# An antibody Fv against a PadR-family transcription regulator

An arginine projected from a target helix into the middle of the binding site, within reach of both antibody chains. It belonged to a transcription regulator PadR N-terminal domain-containing protein from Eubacteriales. All structures and effects described here were computed, with each effect resting on the rating of a predicted interface, and none was measured.

Target sequence: MTLPLSAPMLDLLVLSVIAEEDAYGYQIGRIIKRASATMKDSALYPILKRLQENHFVETYDRQFQGRNRKYYTITDAGRQYLAELTEEWERYRTVVDDIVKGGNLS

Starting Fv: VH: EVQLVQSGAEVKKPGASVKVSCKASGYTFTKHNIHWVRQAPGQGLEWIGGIRPSNGETFYRRKFQGRVTMTADTSTSTVYMELSSLRSEDTAVYYCARVSRVNGAMNYWGQGTLVTVSS VL: DVQVTQSPSSLSASVGDRVTITCRSSESIKSDYGIIDLSWYLHKPGKAPQLLIYEADELESGVPDRFSGSGSGTDFTLTISSLQPEDFATYYCQQSFEYPYTFGQGTKVEIK

Modelled complex:
Amino acid sequence: MTLPLSAPMLDLLVLSVIAEEDAYGYQIGRIIKRASATMKDSALYPILKRLQENHFVETYDRQFQGRNRKYYTITDAGRQYLAELTEEWERYRTVVDDIVKGGNLS
Amino acid sequence: EVQLVQSGAEVKKPGASVKVSCKASGYTFTKHNIHWVRQAPGQGLEWIGGIRPSNGETFYRRKFQGRVTMTADTSTSTVYMELSSLRSEDTAVYYCARVSRVNGAMNYWGQGTLVTVSS
Amino acid sequence: DVQVTQSPSSLSASVGDRVTITCRSSESIKSDYGIIDLSWYLHKPGKAPQLLIYEADELESGVPDRFSGSGSGTDFTLTISSLQPEDFATYYCQQSFEYPYTFGQGTKVEIK
Repeated sequence: MTLPLSAPMLDLLVLSVIAEEDAYGYQIGRIIKRASATMKDSALYPILKRLQENHFVETYDRQFQGRNRKYYTITDAGRQYLAELTEEWERYRTVVDDIVKGGNLS
Repeated sequence: EVQLVQSGAEVKKPGASVKVSCKASGYTFTKHNIHWVRQAPGQGLEWIGGIRPSNGETFYRRKFQGRVTMTADTSTSTVYMELSSLRSEDTAVYYCARVSRVNGAMNYWGQGTLVTVSS
Repeated sequence: DVQVTQSPSSLSASVGDRVTITCRSSESIKSDYGIIDLSWYLHKPGKAPQLLIYEADELESGVPDRFSGSGSGTDFTLTISSLQPEDFATYYCQQSFEYPYTFGQGTKVEIK
């Protein structure tokens, strides 16, 4: 059983992966599936498309040995959005921990 | 941009310990594992283990279990590998390497640290 | 543990030759997403290893396209289409499918 993730939390995870290294969909999906067991390959593409439409990521094609793969790279706007998501995640995590772990908060 | 800079060469006697440092720069230190690989004279590359700097989790090859300790200091972006109970067979060049989060390959390497164990 | 075994242990070749090195894993290293966790490295004495190929067949940025990788399942190949003077080195395959990561024993490519 896994807890479901909201759309902003999925954006956080996807951008966090891409921000450090450019990646293609299967690489991203493999990593994100560890946090979201309900993440299907078909669910990842709409997230990437939305991030691209909002100019948080860009794409380029890489062709090697006749194979073509679409890679995602983070933009400056994407890094700013990621920073905002990271701050919000930290606040969220702190509140959740206080409730779960500090059960005697008067 | 990404750089891994290791501490200098060491000469040790059998039974001693050695601690090699690997200072990382040019990336978010806590987001990538650092692994250690060595090469003894005339031998191939040998994976020793690795560390996840975000939480200190370590992964060691069984051969080194009990003799190796890896630590990370997030305040200095530095990983350390300590190898104890040194033997002449531990004479080698020791490398740290950053492991790609997306493909698992070691795409950035430190310059290497020669550790010589001699009586 | 997953072992990887290289063949040959060494070879002699001339500049311009096509060189092929094989690597065999003791079990499949293909993930659920079809990603193959096998890499190829070049190593020269006195220098750090250099990544050439990742995921069995992806060329690392900055590596010349005379290097190529292929294979799936348990059998993998590194090919140098036209050997250059700087390619005389020892080559290693390495699996990152599971811990412990393991290297092949190496293939030394020497000038004929």

Residues were numbered sequentially along each chain. In the starting model, that arginine, target R30, formed a salt bridge with light D37 and lay against light Y33 and I35. On one side, heavy CDR-H1 and CDR-H3 met the acidic target pair E20 and E21. On the other, light CDR-L2 and nearby framework residues reached target strands carrying R62, F64 and R69. Each variant was made from the running best, initially this Fv, and compared with it.

## The central helix and neighbouring strands

Light Y33→R had a negative predicted effect. The CDR-L1 tyrosine had rested against target Y26, G29, R30, K33 and D41, whereas the arginine variant could not be placed reliably. Losing the ring and bringing positive charge near two basic side chains may both have been costly.

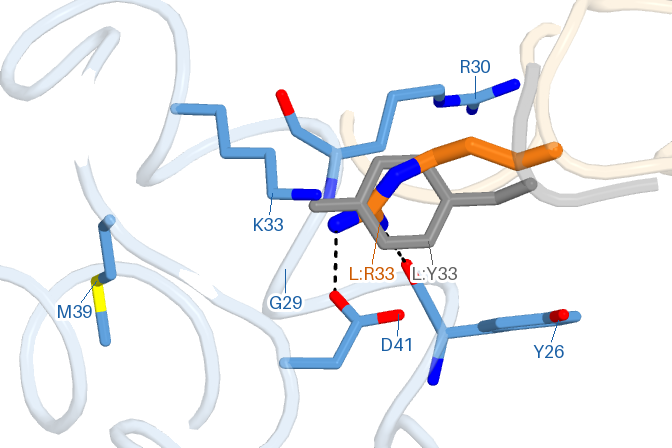
Light Y33→R is shown near target Y26, R30, K33 and D41, with the old side chain gray, the new one orange and target residues blue. Here and below, any dashes link polar atoms that lie close in one sampled model; some don't hold up in repeat predictions, and the text doesn't count them.

For heavy R101→E with light Y33→I, the predicted effect was strongly negative. Heavy R101 had made a backbone hydrogen bond to target E21, and the variant's pose was uncertain. Glutamate might have been repelled by the acidic patch, and isoleucine might have covered the helix less well than a ring, but the two could not be judged separately.

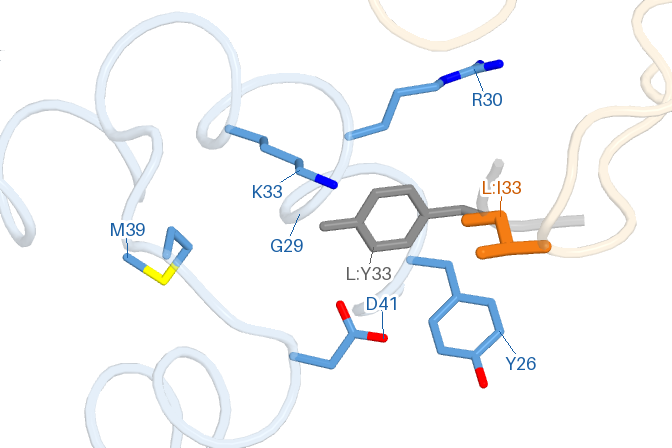
Light Y33→I is laid onto the earlier design's pose beside target Y26, G29, R30 and K33.

Heavy V102→Y and light L59→E together had a strongly negative predicted effect. The valine had fitted among target E21, A23, Q27 and I31, while the leucine had leaned on target F64. No dependable model of the complex emerged. Crowding by tyrosine was one plausible cause, and a carboxylate beside a nonpolar ring was another.

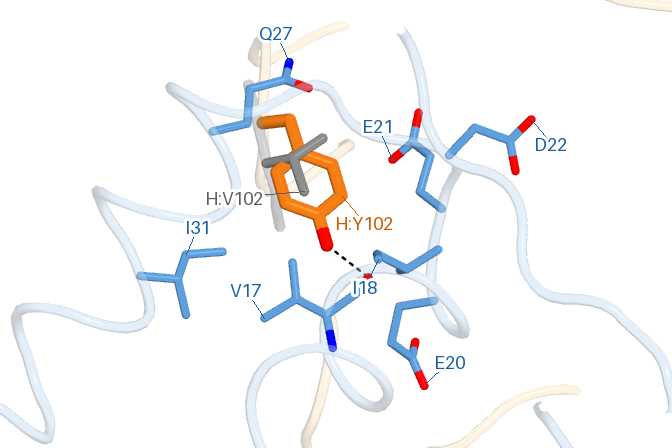
Heavy V102→Y appears with target E20, E21, Q27 and I31.

The predicted effect of light L59→R was essentially neutral, and the running best stayed unchanged. Like leucine, arginine made a backbone hydrogen bond to target R62 and lay against target F64. Its long aliphatic stem presumably stood in for leucine, while the backbone bond needed no particular side chain.

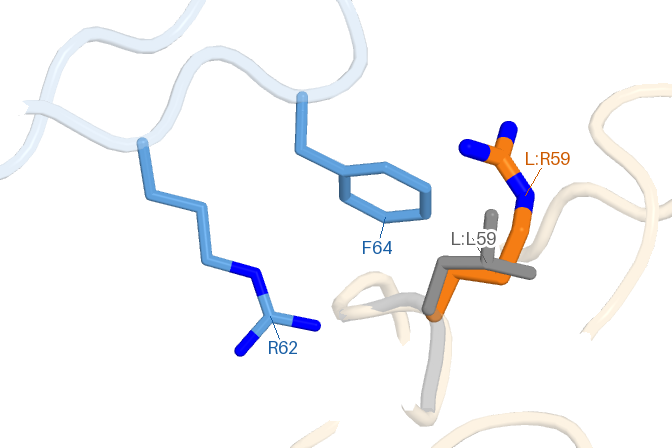
Light L59→R is shown beside target R62 and F64.

Combining heavy N103→L with light L59→M gave a strongly negative predicted effect. The asparagine had only grazed target Q27 and R30, and light position 59, beside target F64, had already tolerated arginine. Those contacts did not explain why the variant lacked a reliable pose.

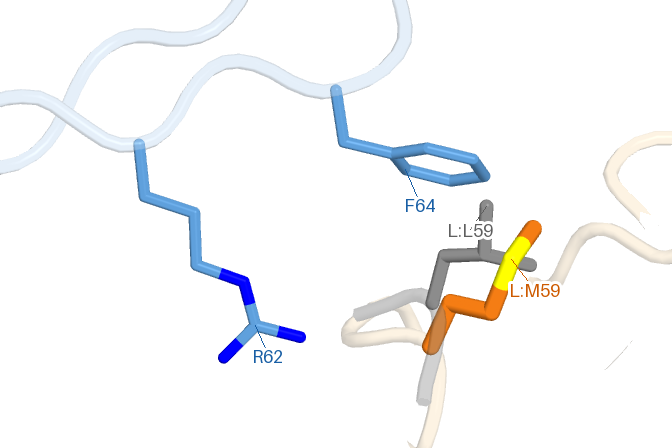
Light L59→M is drawn with target R62 and F64.

With light I35→V and light S61→V, the predicted effect was strongly negative. The isoleucine had touched target Y26, Q27 and R30, while the serine had no consistent partner. The new complex was poorly defined. Shortening isoleucine by one carbon could have loosened the packing, although the second substitution might also have contributed.

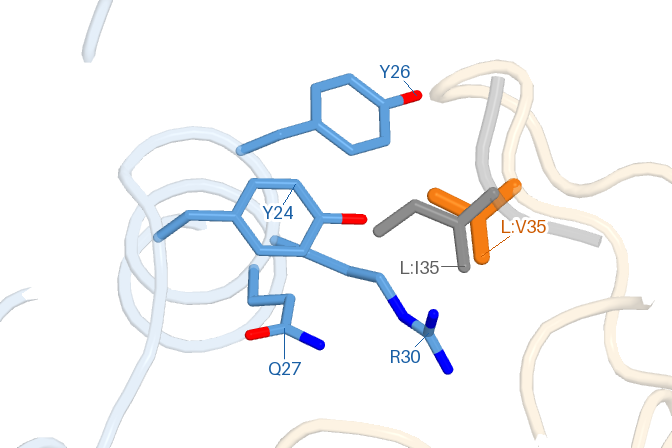
Light I35→V appears beside target Y24, Y26, Q27 and R30.

Light I35→Q alone had a strongly negative predicted effect. Isoleucine's fit against the target helix gave way to an uncertain arrangement. A flexible, polar amide was probably a poor match for the ring of target Y26 and the stems of Q27 and R30. The starting Fv remained the running best.

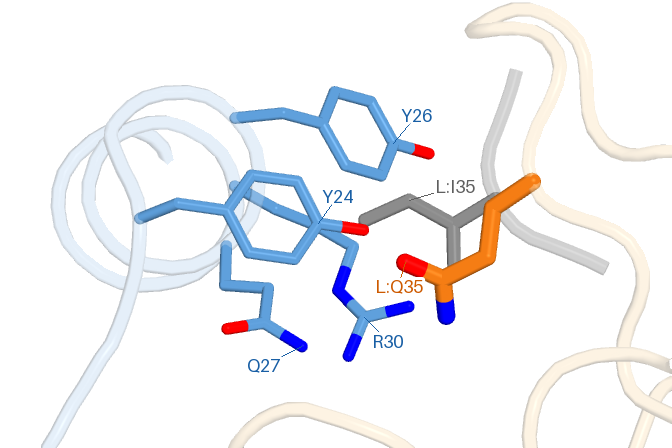
Light I35→Q is shown with target Y24, Y26, Q27 and R30.

## CDR-H3 along the target helices

Heavy G104→F had a positive predicted effect and entered the running best. Glycine had made no lasting contact, but phenylalanine lay against target R30. Heavy R101 also gained contact with target E20, and light E55 switched its salt bridge from target R69 to R30. Aromatic rings pair well with arginine through packing and cation–π attraction, so the ring plausibly put vacant space to use.

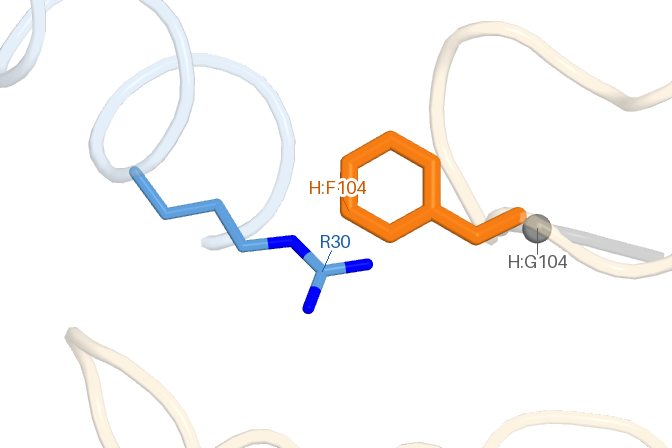
Heavy G104→F is drawn next to target R30.

The predicted effect of heavy R101→Y with light E60→W was negative. Tyrosine kept the backbone bond to target E21 but exchanged contact with target E20 for V17 and I31. Tryptophan lost the glutamate's marginal contact with target R62. Although light Y33 gained hydrogen bonds to target G29 and D41, these apparently did not compensate, perhaps because a positive charge had left the acidic patch. Neither substitution was kept.

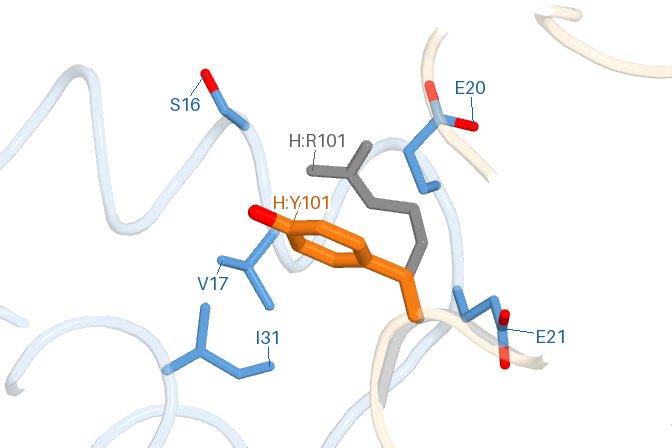
Heavy R101→Y appears among target V17, E20, E21 and I31.

## The light loops and the acidic edge

Light Y33→F with light D57→E gave a positive predicted effect, and both were carried forward. Phenylalanine retained contact with target Y26, G29, R30 and K33, left D41, and reached M39 and K40. The glutamate preserved a salt bridge with target R67, while its backbone hydrogen bond moved from R67 to Q65. Removing the hydroxyl may have let the ring settle differently, but neither substitution could be credited alone.

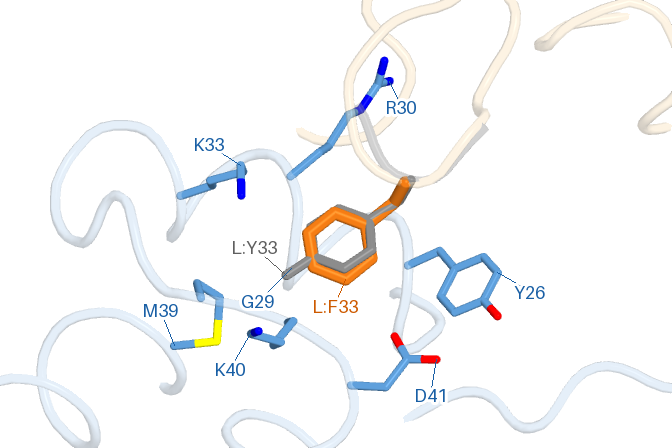
Light Y33→F is shown with target Y26, R30, M39, K40 and D41.

For heavy K31→M with heavy H32→F, the predicted effect was positive, making this variant the running best. Methionine lay against target E20 as lysine had, and phenylalanine covered both E20 and E21 where histidine had met only E21. Light S68 gained contact with target F64, while heavy R98 lost its salt bridge to target E21. The result suggested that packing along the glutamate stems could outweigh charge pairing here.

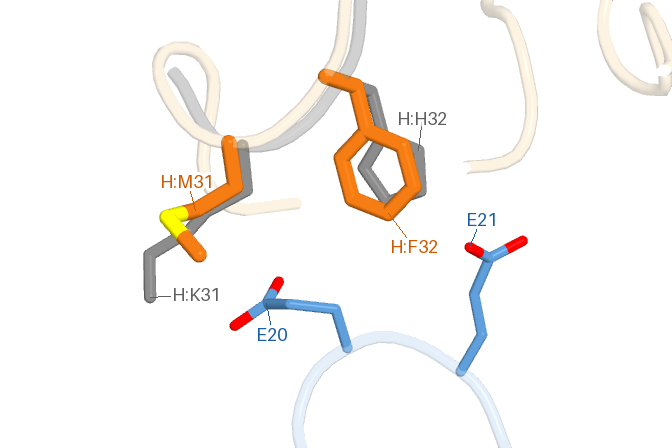
Heavy K31→M and H32→F are drawn beside target E20 and E21.

Heavy T28→P was about neutral in its predicted effect and was not retained. Proline rested on target E20, which threonine had by then only brushed, but heavy M31 and R101 lost their contacts with that residue. The gain and the losses seemed to cancel.

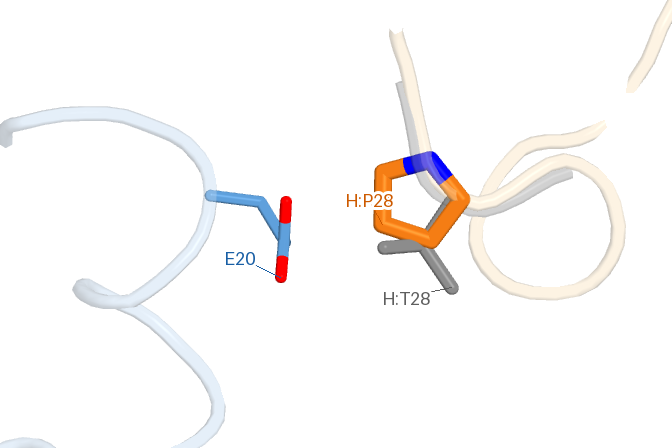
Heavy T28→P appears next to target E20.

## CDR-L1 and CDR-H3 around the central arginine

Light F33→M had a negative predicted effect. Methionine still met target Y26, G29 and R30, but it touched K33 in place of M39 and K40. Nearby, light S31 and E55 lost their polar links to target R30, and light D32 parted from target K33. A rigid ring may therefore have supported the surrounding contacts better than a flexible chain.

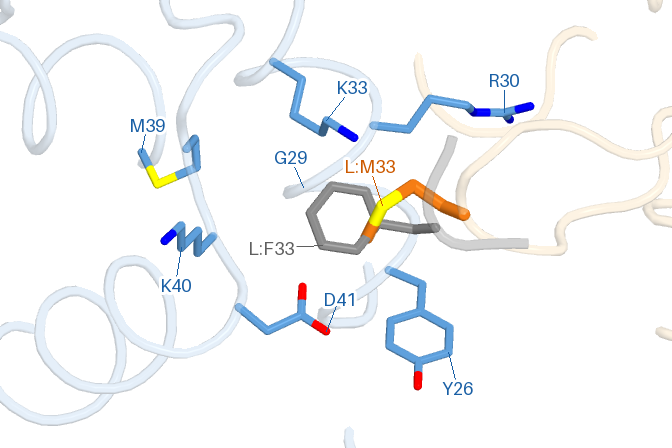
Light F33→M is shown among target Y26, R30, K33, M39 and K40.

A variant carrying heavy V102→H, light F33→L and light E60→Y had a strongly negative predicted effect. It replaced the compact valine beside target A23 and Q27, the ring on the central helix, and a glutamate that scarcely reached target R62. Its pose was unreliable and the cause could not be isolated, though the outcome echoed the earlier variant with a ring at heavy position 102.

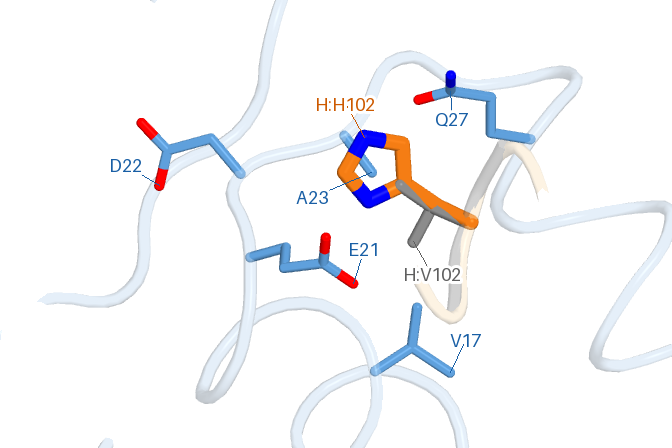
Heavy V102→H is overlaid on the earlier design's pose near target E21, A23 and Q27.

When light D32→Y accompanied light F33→Y, the predicted effect was negative. Light Y32 added target R30 to the aspartate's contact with K33. Light Y33 formed a hydrogen bond to target D41 but gave up M39 and K40, and light S68 lost a hydrogen bond to target Q65. This was consistent with a preference for phenylalanine at light position 33, without proving it.

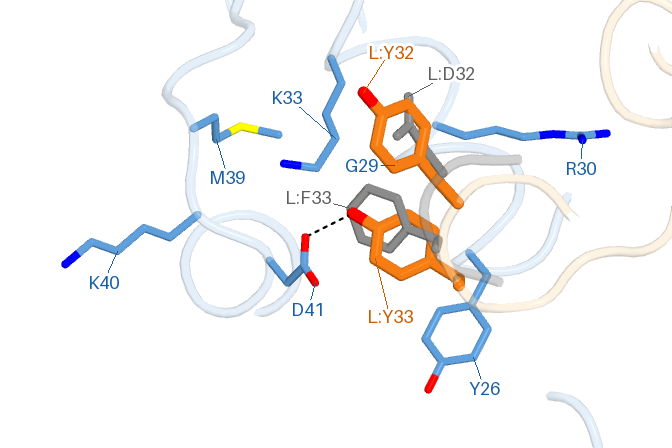
Light D32→Y and F33→Y appear with target R30, K33, M39, K40 and D41.

Heavy S100→H with heavy N103→Q produced a strongly negative predicted effect, leaving the running best in place. Serine had hydrogen-bonded to target E21, while asparagine had only skimmed target Q27 and R30. The variant could not be positioned with confidence. Histidine may have been too large for the serine's place, although a cost from glutamine could not be excluded.

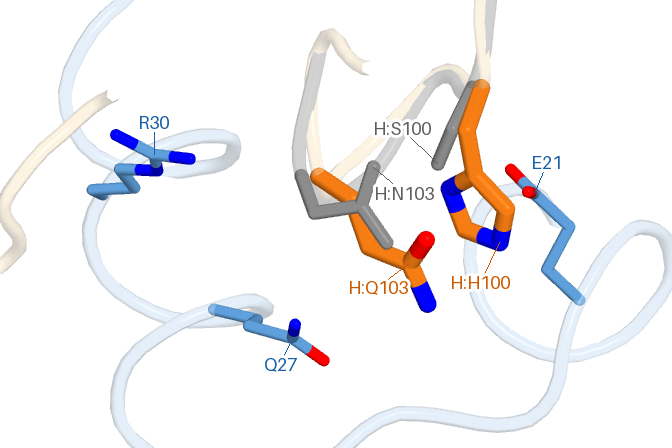
Heavy S100→H and N103→Q are laid onto the earlier design's pose with target E21, Q27 and R30.

## The periphery and the target strands

Together, heavy R52→K, heavy N103→M and light E57→D had a positive predicted effect, and all three joined the running best. Heavy position 52 still had no regular partner, and heavy position 103 remained at the fringe of target Q27 and R30. The restored aspartate kept the packing and salt bridge with target R67 and regained a backbone hydrogen bond to it. Heavy V102 gained a backbone bond to target E21, while heavy R101 released target E20 and light S68 released target F64 and Q65. These mixed changes pointed to no single cause.

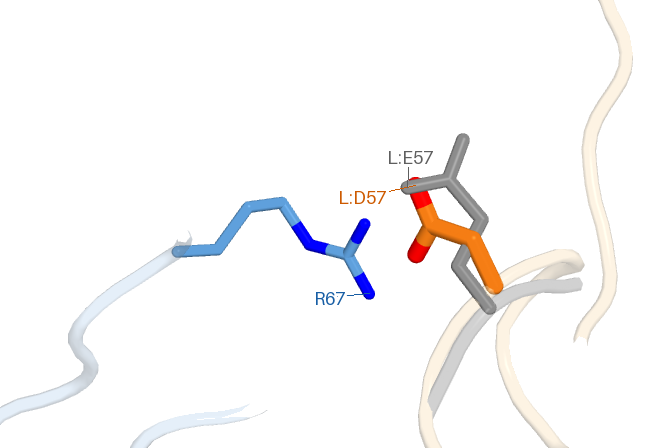
Light E57→D is drawn beside target R67.

The predicted effect of light Y54→W, a framework substitution, was negative. Tyrosine had hydrogen-bonded to target R62 and Y71, whereas tryptophan made only glancing contact with target Y24, Q27 and Y71. Light E55 lost its salt bridge to target R30, light D57 lost its backbone bond to target R67, and a backbone bond from heavy V102 shifted from target E21 to Q27. The larger ring, lacking a hydroxyl, probably could not reproduce tyrosine's geometry, and tyrosine was retained.

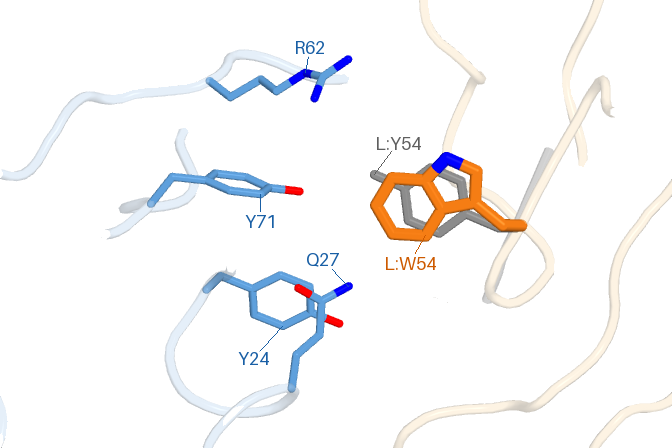
Light Y54→W is shown with target Y24, Q27, R62 and Y71.

## The interface as a whole

The best design overall carried heavy K31→M, H32→F, R52→K, N103→M and G104→F, together with light Y33→F. Light position 57 had returned to its original aspartate. Relative to the start, the combined predicted effect was strongly positive, and the interface was modelled with confidence.

Final Fv: VH: EVQLVQSGAEVKKPGASVKVSCKASGYTFTMFNIHWVRQAPGQGLEWIGGIKPSNGETFYRRKFQGRVTMTADTSTSTVYMELSSLRSEDTAVYYCARVSRVMFAMNYWGQGTLVTVSS VL: DVQVTQSPSSLSASVGDRVTITCRSSESIKSDFGIIDLSWYLHKPGKAPQLLIYEADELESGVPDRFSGSGSGTDFTLTISSLQPEDFATYYCQQSFEYPYTFGQGTKVEIK

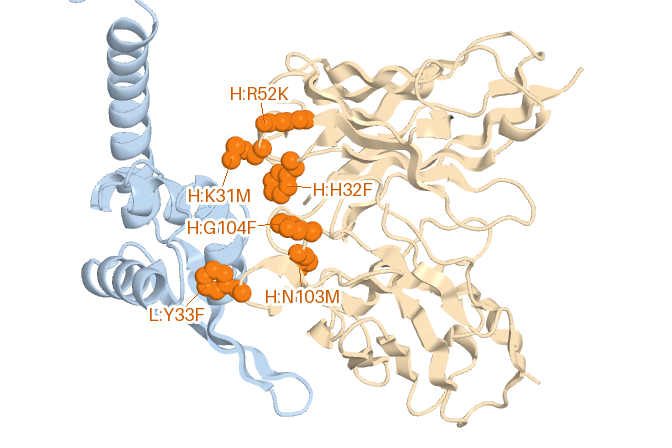
The whole final complex is shown with the target pale blue, the binder pale orange and side chains that differ from the start as orange spheres.

The predictions favored a binder that surrounded target R30 with both nonpolar and polar partners. Rings at heavy 104 and light 33 and isoleucine at light 35 supplied the packing, while light S31, D37 and E55 supplied hydrogen bonding and opposite charge. At target E20 and E21, the favored design combined nonpolar heavy M31 and F32 with small heavy S100 and backbone bonds from heavy R101 and compact V102. Along the target strands, it used light Y54 for hydrogen bonds, acidic light D57 and E58 against target R67 and R69, and leucine at light 59 against target F64, where arginine served about as well.

The clearest substitutions to avoid, according to the predictions, were arginine or methionine at light 33, glutamine at light 35 and tryptophan at light 54. Larger side chains at heavy 100 or 102, replacement of heavy R101 and shortening of light I35 also looked unfavorable, though each was tested only alongside other substitutions.